Mutating an antibody Fv against a bacterial monooxygenase

The target was an antibiotic biosynthesis monooxygenase from Pseudomonadota, possibly a single domain of it. The site was a largely helical surface running into a loop and a strand.

Target sequence: MSITYVIGFQVRPQQFERFRSLLDGVLDAMRHEPMFVSATLHRAPEDPCRLMLHETWADHQDVLDVQLKRPYRTAWHEALEEVLEGPRKIEVWEPLRSDGRGAFDLVAKSPPTSEASFQHQTNASA

Starting Fv: VH: EVQLQQSGAELVKPGASVKISCKASGYTFTDYRMNWVKQSRGKSLEWIGYIRPKNDKTNYNQRFKGKATLTVDKSSSTAYIQLNSLTSEDSAVYYCARSDVLLESALDYWGQGTSVTVSS VL: DIVMTQTTSSLSASLGDRVTISCRASQDVYFFLNWYQQKPDGTVKLLLYYLSRLASGVPSRFSGSGSGTDYSLTISNLEPEDIATYYCQQSYWPPFTFGGGTKLEIK

Residues are numbered sequentially along each chain. Binder residues carry a VH or VL label, and all others belong to the target. Every structure and binding outcome here was predicted by modelling, and none was measured.

At the start, VH faced the target's acidic Glu78, Glu81 and Glu82 and the nearby Arg73, Thr74 and His77. VL covered Leu64, Asp65 and Leu68 and the stretch from Leu80 to Ile90. Each mutant was made from, and compared with, the best design so far, called the working design.

The first mutant was VH Y50I, in CDR-H2, where the tyrosine had packed against Glu81 and hydrogen-bonded to it. For this binder, the mutation was predicted to hinder binding severely, and it was dropped. The mutant could not be placed reliably on the target. Isoleucine has neither the hydroxyl nor the reach of tyrosine, so it probably left Glu81 short of a partner.

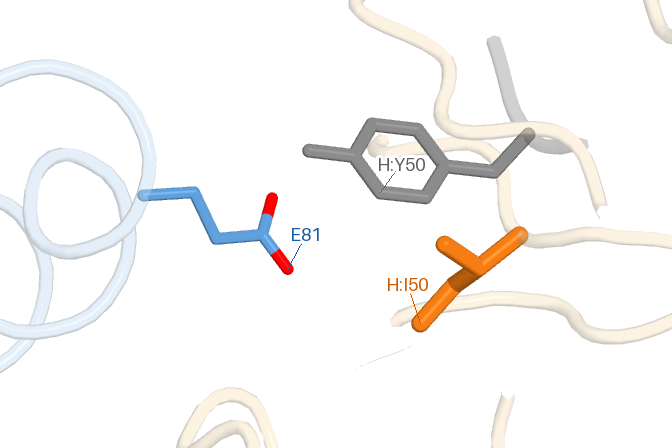
VH Y50I beside Glu81, with the old side chain gray, the new one orange and the target blue, as in all the close-ups. In every panel, a dashed line is a polar contact in that particular model; the text counts only contacts that most of the models share.

Next came VH E104M + VL R53Q. VH Glu104, in CDR-H3, had hydrogen-bonded to His77, and VL Arg53, in CDR-L2, had formed a salt bridge with Asp65. The predicted outcome for engagement of the target was a large improvement, and this became the working design. The methionine lay against His77 and the glutamine against Leu64. VH Val101 also reached Thr74, VL Tyr49 hydrogen-bonded to Lys69, and VL Tyr92 packed against Arg88. Neutral side chains may be cheaper to bury here than charged ones, but neither mutation could be credited alone.

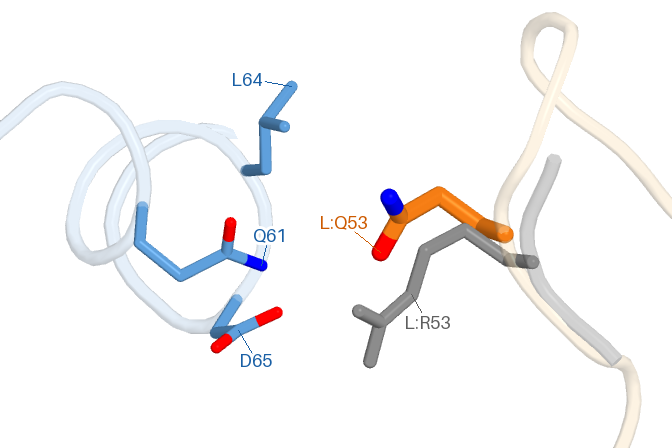
VL R53Q with the target's Gln61, Leu64 and Asp65.

VH L107M changed a CDR-H3 leucine that had no lasting contact with the target. Per the model, it probably did not alter affinity, and the leucine stayed. Methionine made no lasting contact either, as might be expected of a similar hydrophobic residue away from the interface.

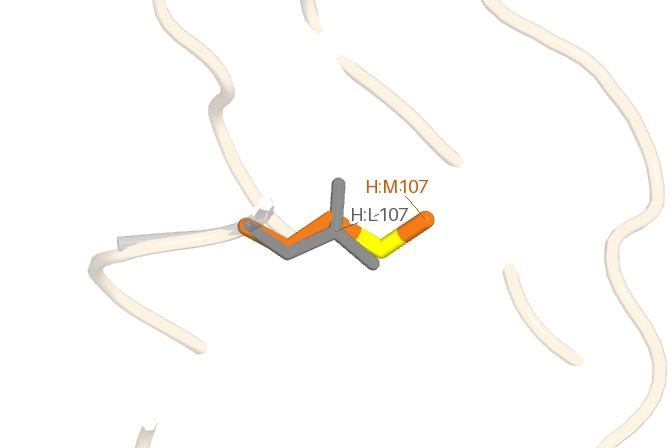
VH L107M, with no target residue near enough to draw.

VH L103I altered a CDR-H3 leucine that only grazed Lys69. After this mutation, the binder was predicted to hold the target more loosely than the working design did, so it was set aside. Isoleucine still grazed Lys69 and VH Met104 gained Leu68, but VH Arg33 lost its hydrogen bond to the Glu78 backbone. Branching closer to the main chain may have shifted the loop and its neighbours.

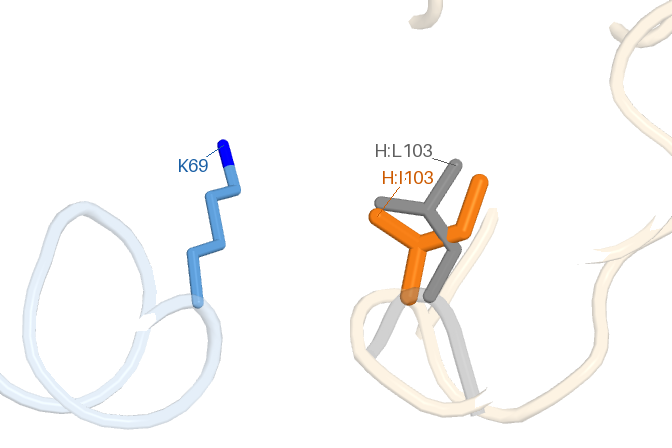
VH L103I beside the target's Lys69.

VL F96Y added a hydroxyl to a CDR-L3 ring that had just brushed Glu81. The modelled interaction kept about the strength of the working design, which remained unchanged. The tyrosine did hydrogen-bond to Glu81, but that bond may only have repaid the cost of taking both groups out of water.

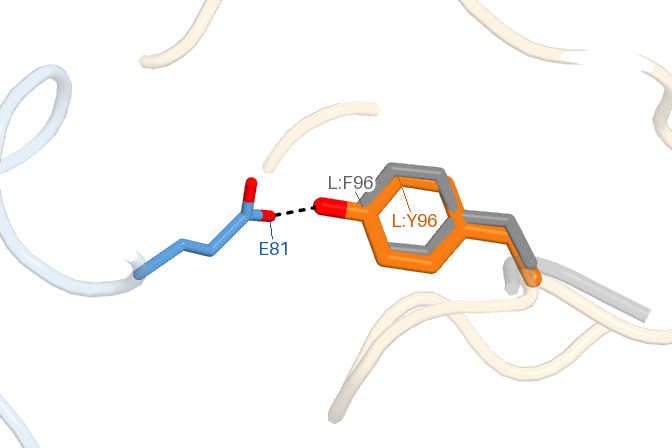
VL F96Y beside the target's Glu81.

VH R33N replaced the CDR-H1 arginine that formed salt bridges with Glu78 and Glu81 and hydrogen-bonded to the Glu78 backbone. In the prediction it hindered binding badly, and it was discarded. Asparagine made no stable contact, and VH Arg52 also lost its salt bridge to Glu82. A short, neutral side chain presumably could neither reach the glutamates nor balance their charge.

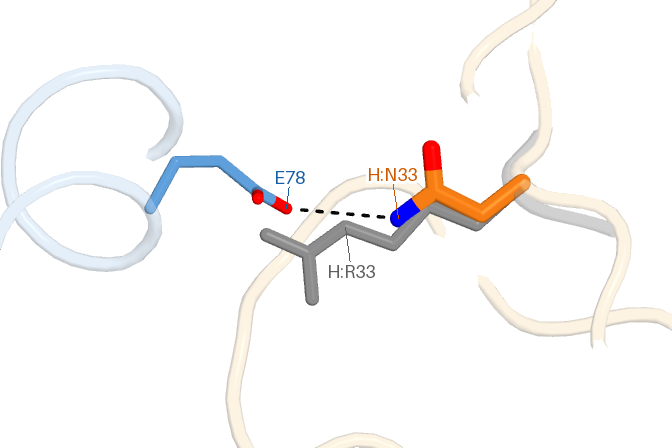
VH R33N near Glu78, with the earlier binder laid onto the mutant's pose.

In VL Y49D + W93K, the framework tyrosine had hydrogen-bonded to Lys69, while the CDR-L3 tryptophan had rested on Leu80, Glu81, Leu84, Gly86 and Pro87. The computed outcome for engagement was a heavy loss, and neither mutation was kept. No dependable binding pose emerged. Each new charge might have seemed to complement a nearby target residue, but losing the aromatic rings probably cost more. The separate effects were not resolved.

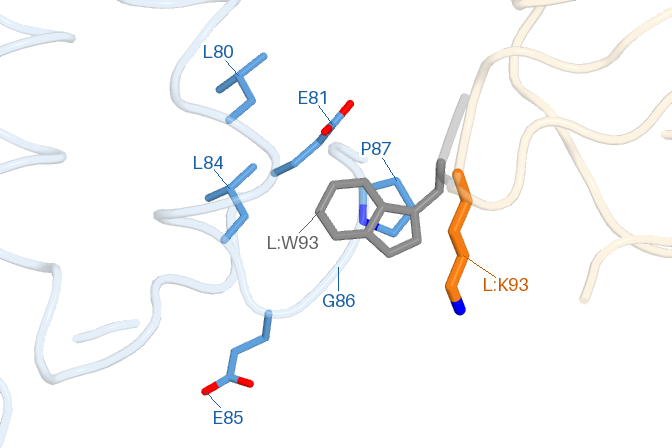
VL W93K, laid onto the working design's pose, with Leu80, Glu81 and Leu84 to Pro87.

VL Y92S shortened a CDR-L3 tyrosine that packed against Pro87 and Arg88 and hydrogen-bonded to the Arg88 backbone. According to the model, it probably boosted affinity, and it joined the working design. Serine scarcely reached Pro87, yet VL Trp93 gained Glu85, VL Phe31 gained Ile90 and VH Met104 gained Leu68. Removing the bulky ring may have let the surrounding residues settle closer.

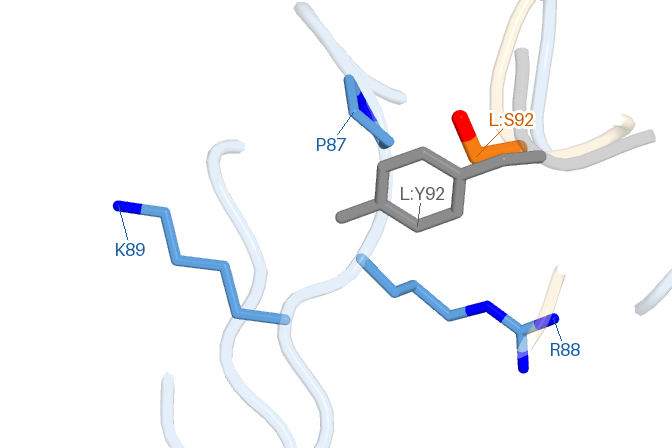
VL Y92S with the target's Pro87, Arg88 and Lys89.

VH V101L + VL Q53Y enlarged two side chains, a CDR-H3 valine lying on His77 and Glu78 and the glutamine lying on Leu64. The predicted hold on the target became much looser than the working design's, and the pair was rejected. Both new residues kept those partners. However, VH Arg33 lost its bond to the Glu78 backbone, VH Leu102 lost Arg73 and VL Phe31 lost Ile90. Extra bulk at either position may have propped the surfaces apart.

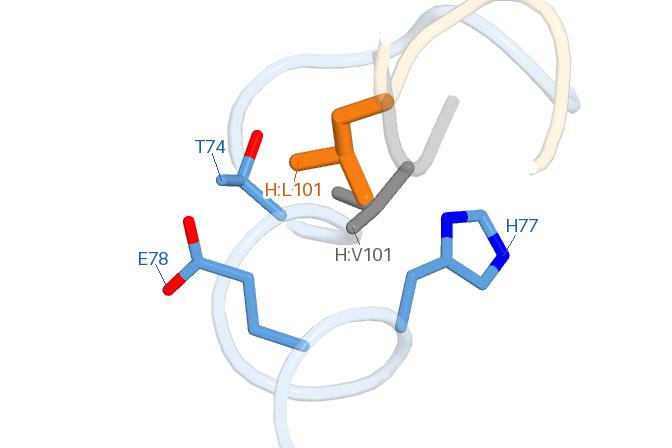
VH V101L with the target's Thr74, His77 and Glu78.

VH R33Y + VL W93H changed the arginine that bound Glu81 and the Glu78 backbone, along with the tryptophan covering Glu81 and Leu84 to Pro87. The modelled interaction lost a great deal of strength against the working design, which stood. The mutant's position on the target was uncertain. Lost positive charge and a smaller ring at VL 93 were both plausible causes.

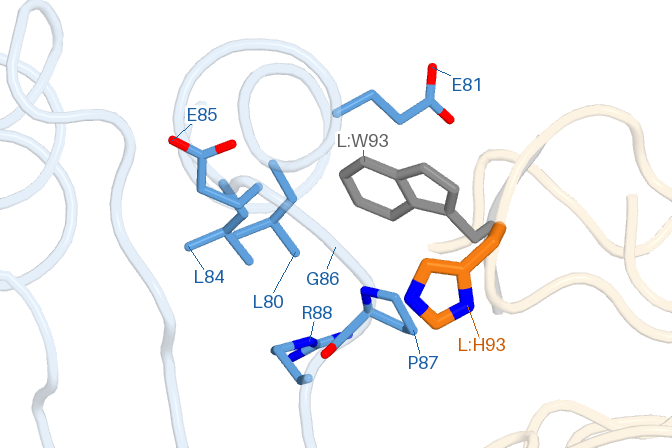
VL W93H, laid onto the working design's pose, with Leu80, Glu81 and Leu84 to Arg88.

VL L51T concerned a CDR-L2 leucine with no persistent target contact. For this binder, it was predicted to help binding, and it was carried forward. Threonine did not engage the target either, but VL Tyr30 in CDR-L1 now packed against Pro87 and Arg88. The smaller residue may have let that neighbouring loop adjust, although the contacts did not show how.

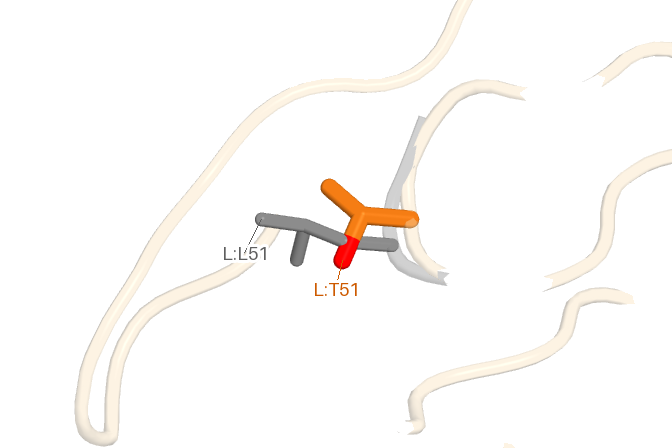
VL L51T, with no target residue within drawing range.

VL Y30V + W93Y involved the tyrosine that now spanned Pro87 to Ile90 and the tryptophan on the adjoining stretch. The predicted result for engagement was a large loss, so both original residues stayed. The model found no trustworthy pose. Shrinking both side chains probably removed too much of the surface covering this target loop, though their shares were unknown.

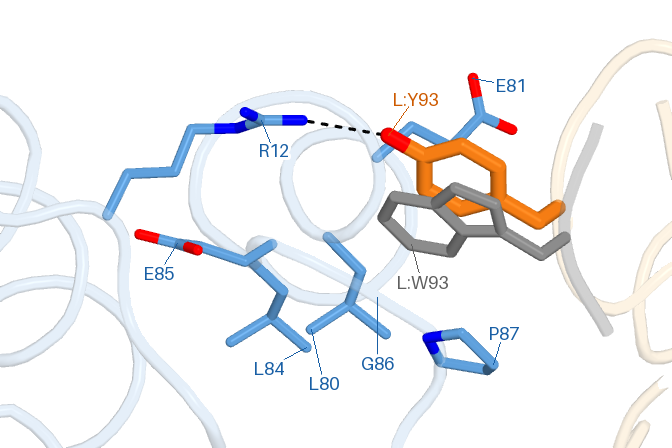
VL W93Y with the target's Arg12, Leu80, Glu81 and Leu84 to Pro87.

VL F96Y was then tried on the updated working design, where the phenylalanine still only brushed Glu81. Per the model, affinity was probably about unchanged, and the mutation was not adopted. The hydrogen bond to Glu81 formed again, while VH Arg33 and VH Arg52 lost their salt bridges to Glu78. In both backgrounds, an added bond to an already well-partnered glutamate seemed to bring no net benefit.

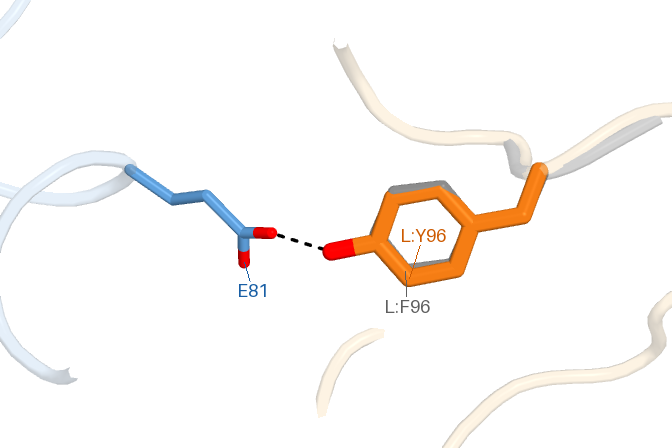
VL F96Y in the updated design, beside Glu81.

VL W93N changed only the tryptophan lying across Glu81 and Leu84 to Pro87. Afterwards the binder was predicted to hold on far more loosely than the working design, and the tryptophan was retained. No convincing pose was found. As a single mutation, this pointed to the tryptophan itself. Its broad ring probably covered the shallow loop surface in a way that lysine, histidine, tyrosine and asparagine could not, although only asparagine was tested alone.

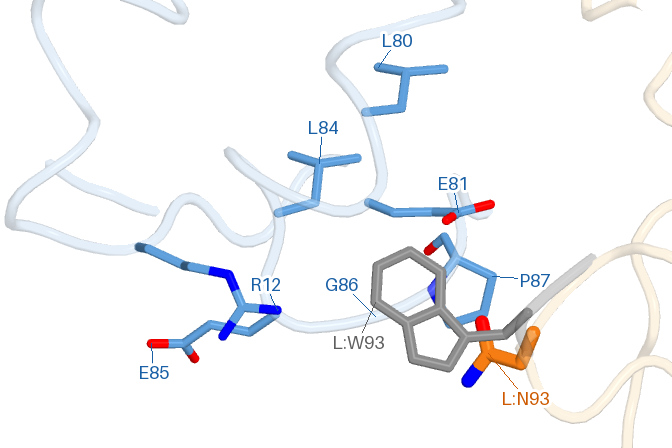
VL W93N, laid onto the working design's pose, with Arg12, Leu80, Glu81 and Leu84 to Pro87.

VH K57Y replaced a CDR-H2 lysine that formed a salt bridge with Glu82. The computed interaction roughly kept the strength of the working design, so the lysine stayed. Tyrosine packed against Glu82 instead. That packing may have made up for a salt bridge of modest value, since VH Arg52 also supplied charge there.

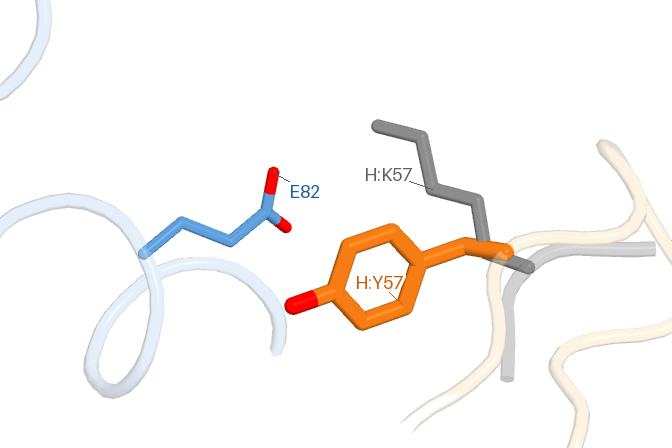
VH K57Y beside the target's Glu82.

VH Y50V + VL Q53H altered the tyrosine bound to Glu81 and the glutamine, which by now packed against Leu64 and hydrogen-bonded to both its backbone and Asp65. The pair was predicted to hinder binding and was not kept. Valine lost hold of Glu81, while histidine preserved the Leu64 contacts but not the Asp65 bond. Either loss could have mattered, and the first agreed with the earlier isoleucine result.

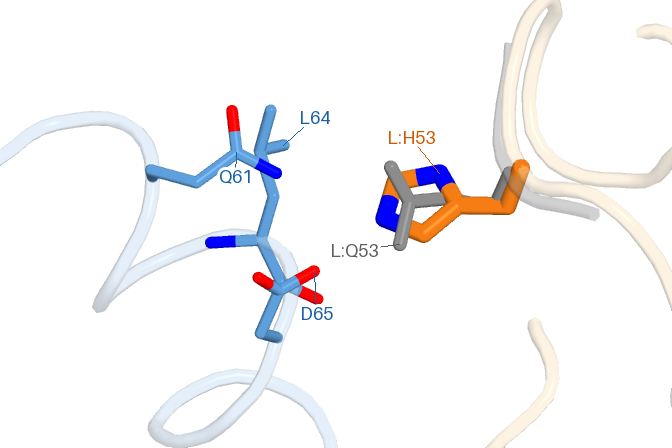
VL Q53H with the target's Gln61, Leu64 and Asp65.

VH R52K exchanged the CDR-H2 arginine that formed salt bridges with Glu78 and Glu82 and hydrogen-bonded to the Glu78 backbone. The predicted outcome for engagement was essentially no change, and the arginine remained. Lysine made the same contacts, suggesting that a long, positive side chain was enough here.

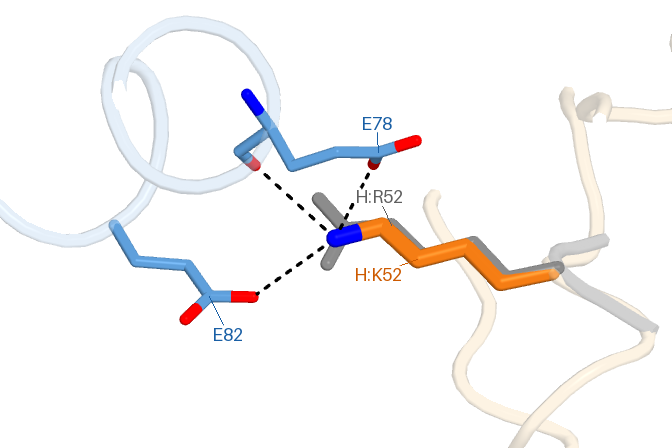
VH R52K with the target's Glu78 and Glu82.

The best design overall carried VH E104M and VL L51T + R53Q + Y92S. It was predicted to bind far better than the starting Fv, with a confidently modelled interface.

Final Fv: VH: EVQLQQSGAELVKPGASVKISCKASGYTFTDYRMNWVKQSRGKSLEWIGYIRPKNDKTNYNQRFKGKATLTVDKSSSTAYIQLNSLTSEDSAVYYCARSDVLLMSALDYWGQGTSVTVSS VL: DIVMTQTTSSLSASLGDRVTISCRASQDVYFFLNWYQQKPDGTVKLLLYYTSQLASGVPSRFSGSGSGTDYSLTISNLEPEDIATYYCQQSSWPPFTFGGGTKLEIK

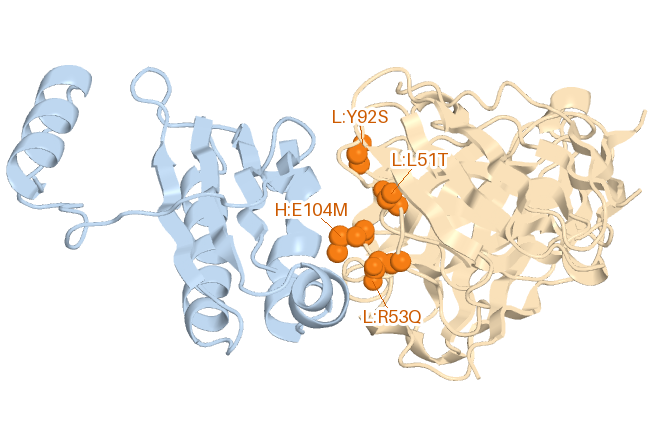
The final complex, with the target pale blue, the binder pale orange and the side chains that differ from the start as orange spheres.

Taken together, the predictions favored positive charge and hydrogen-bond donors against Glu78, Glu81 and Glu82. That meant arginine at VH 33, tyrosine at VH 50 and either arginine or lysine at VH 52, while VH 57 accepted lysine or tyrosine. Along the stretch from Leu84 to Ile90 they favored broad aromatic cover, above all VL Trp93 and probably VL Tyr30, with a small serine at VL 92 and threonine at VL 51 away from the contact surface. Against His77 and Leu64, they favored neutral VH Met104 and VL Gln53, introduced as a pair.

The changes to avoid, by these predictions, were shortening the side chains at VH 33 and VH 50, replacing VL Trp93, putting isoleucine at VH 103, and enlarging VH 101 and VL 53 together. A further hydrogen bond to Glu81 from VL 96 offered no predicted gain.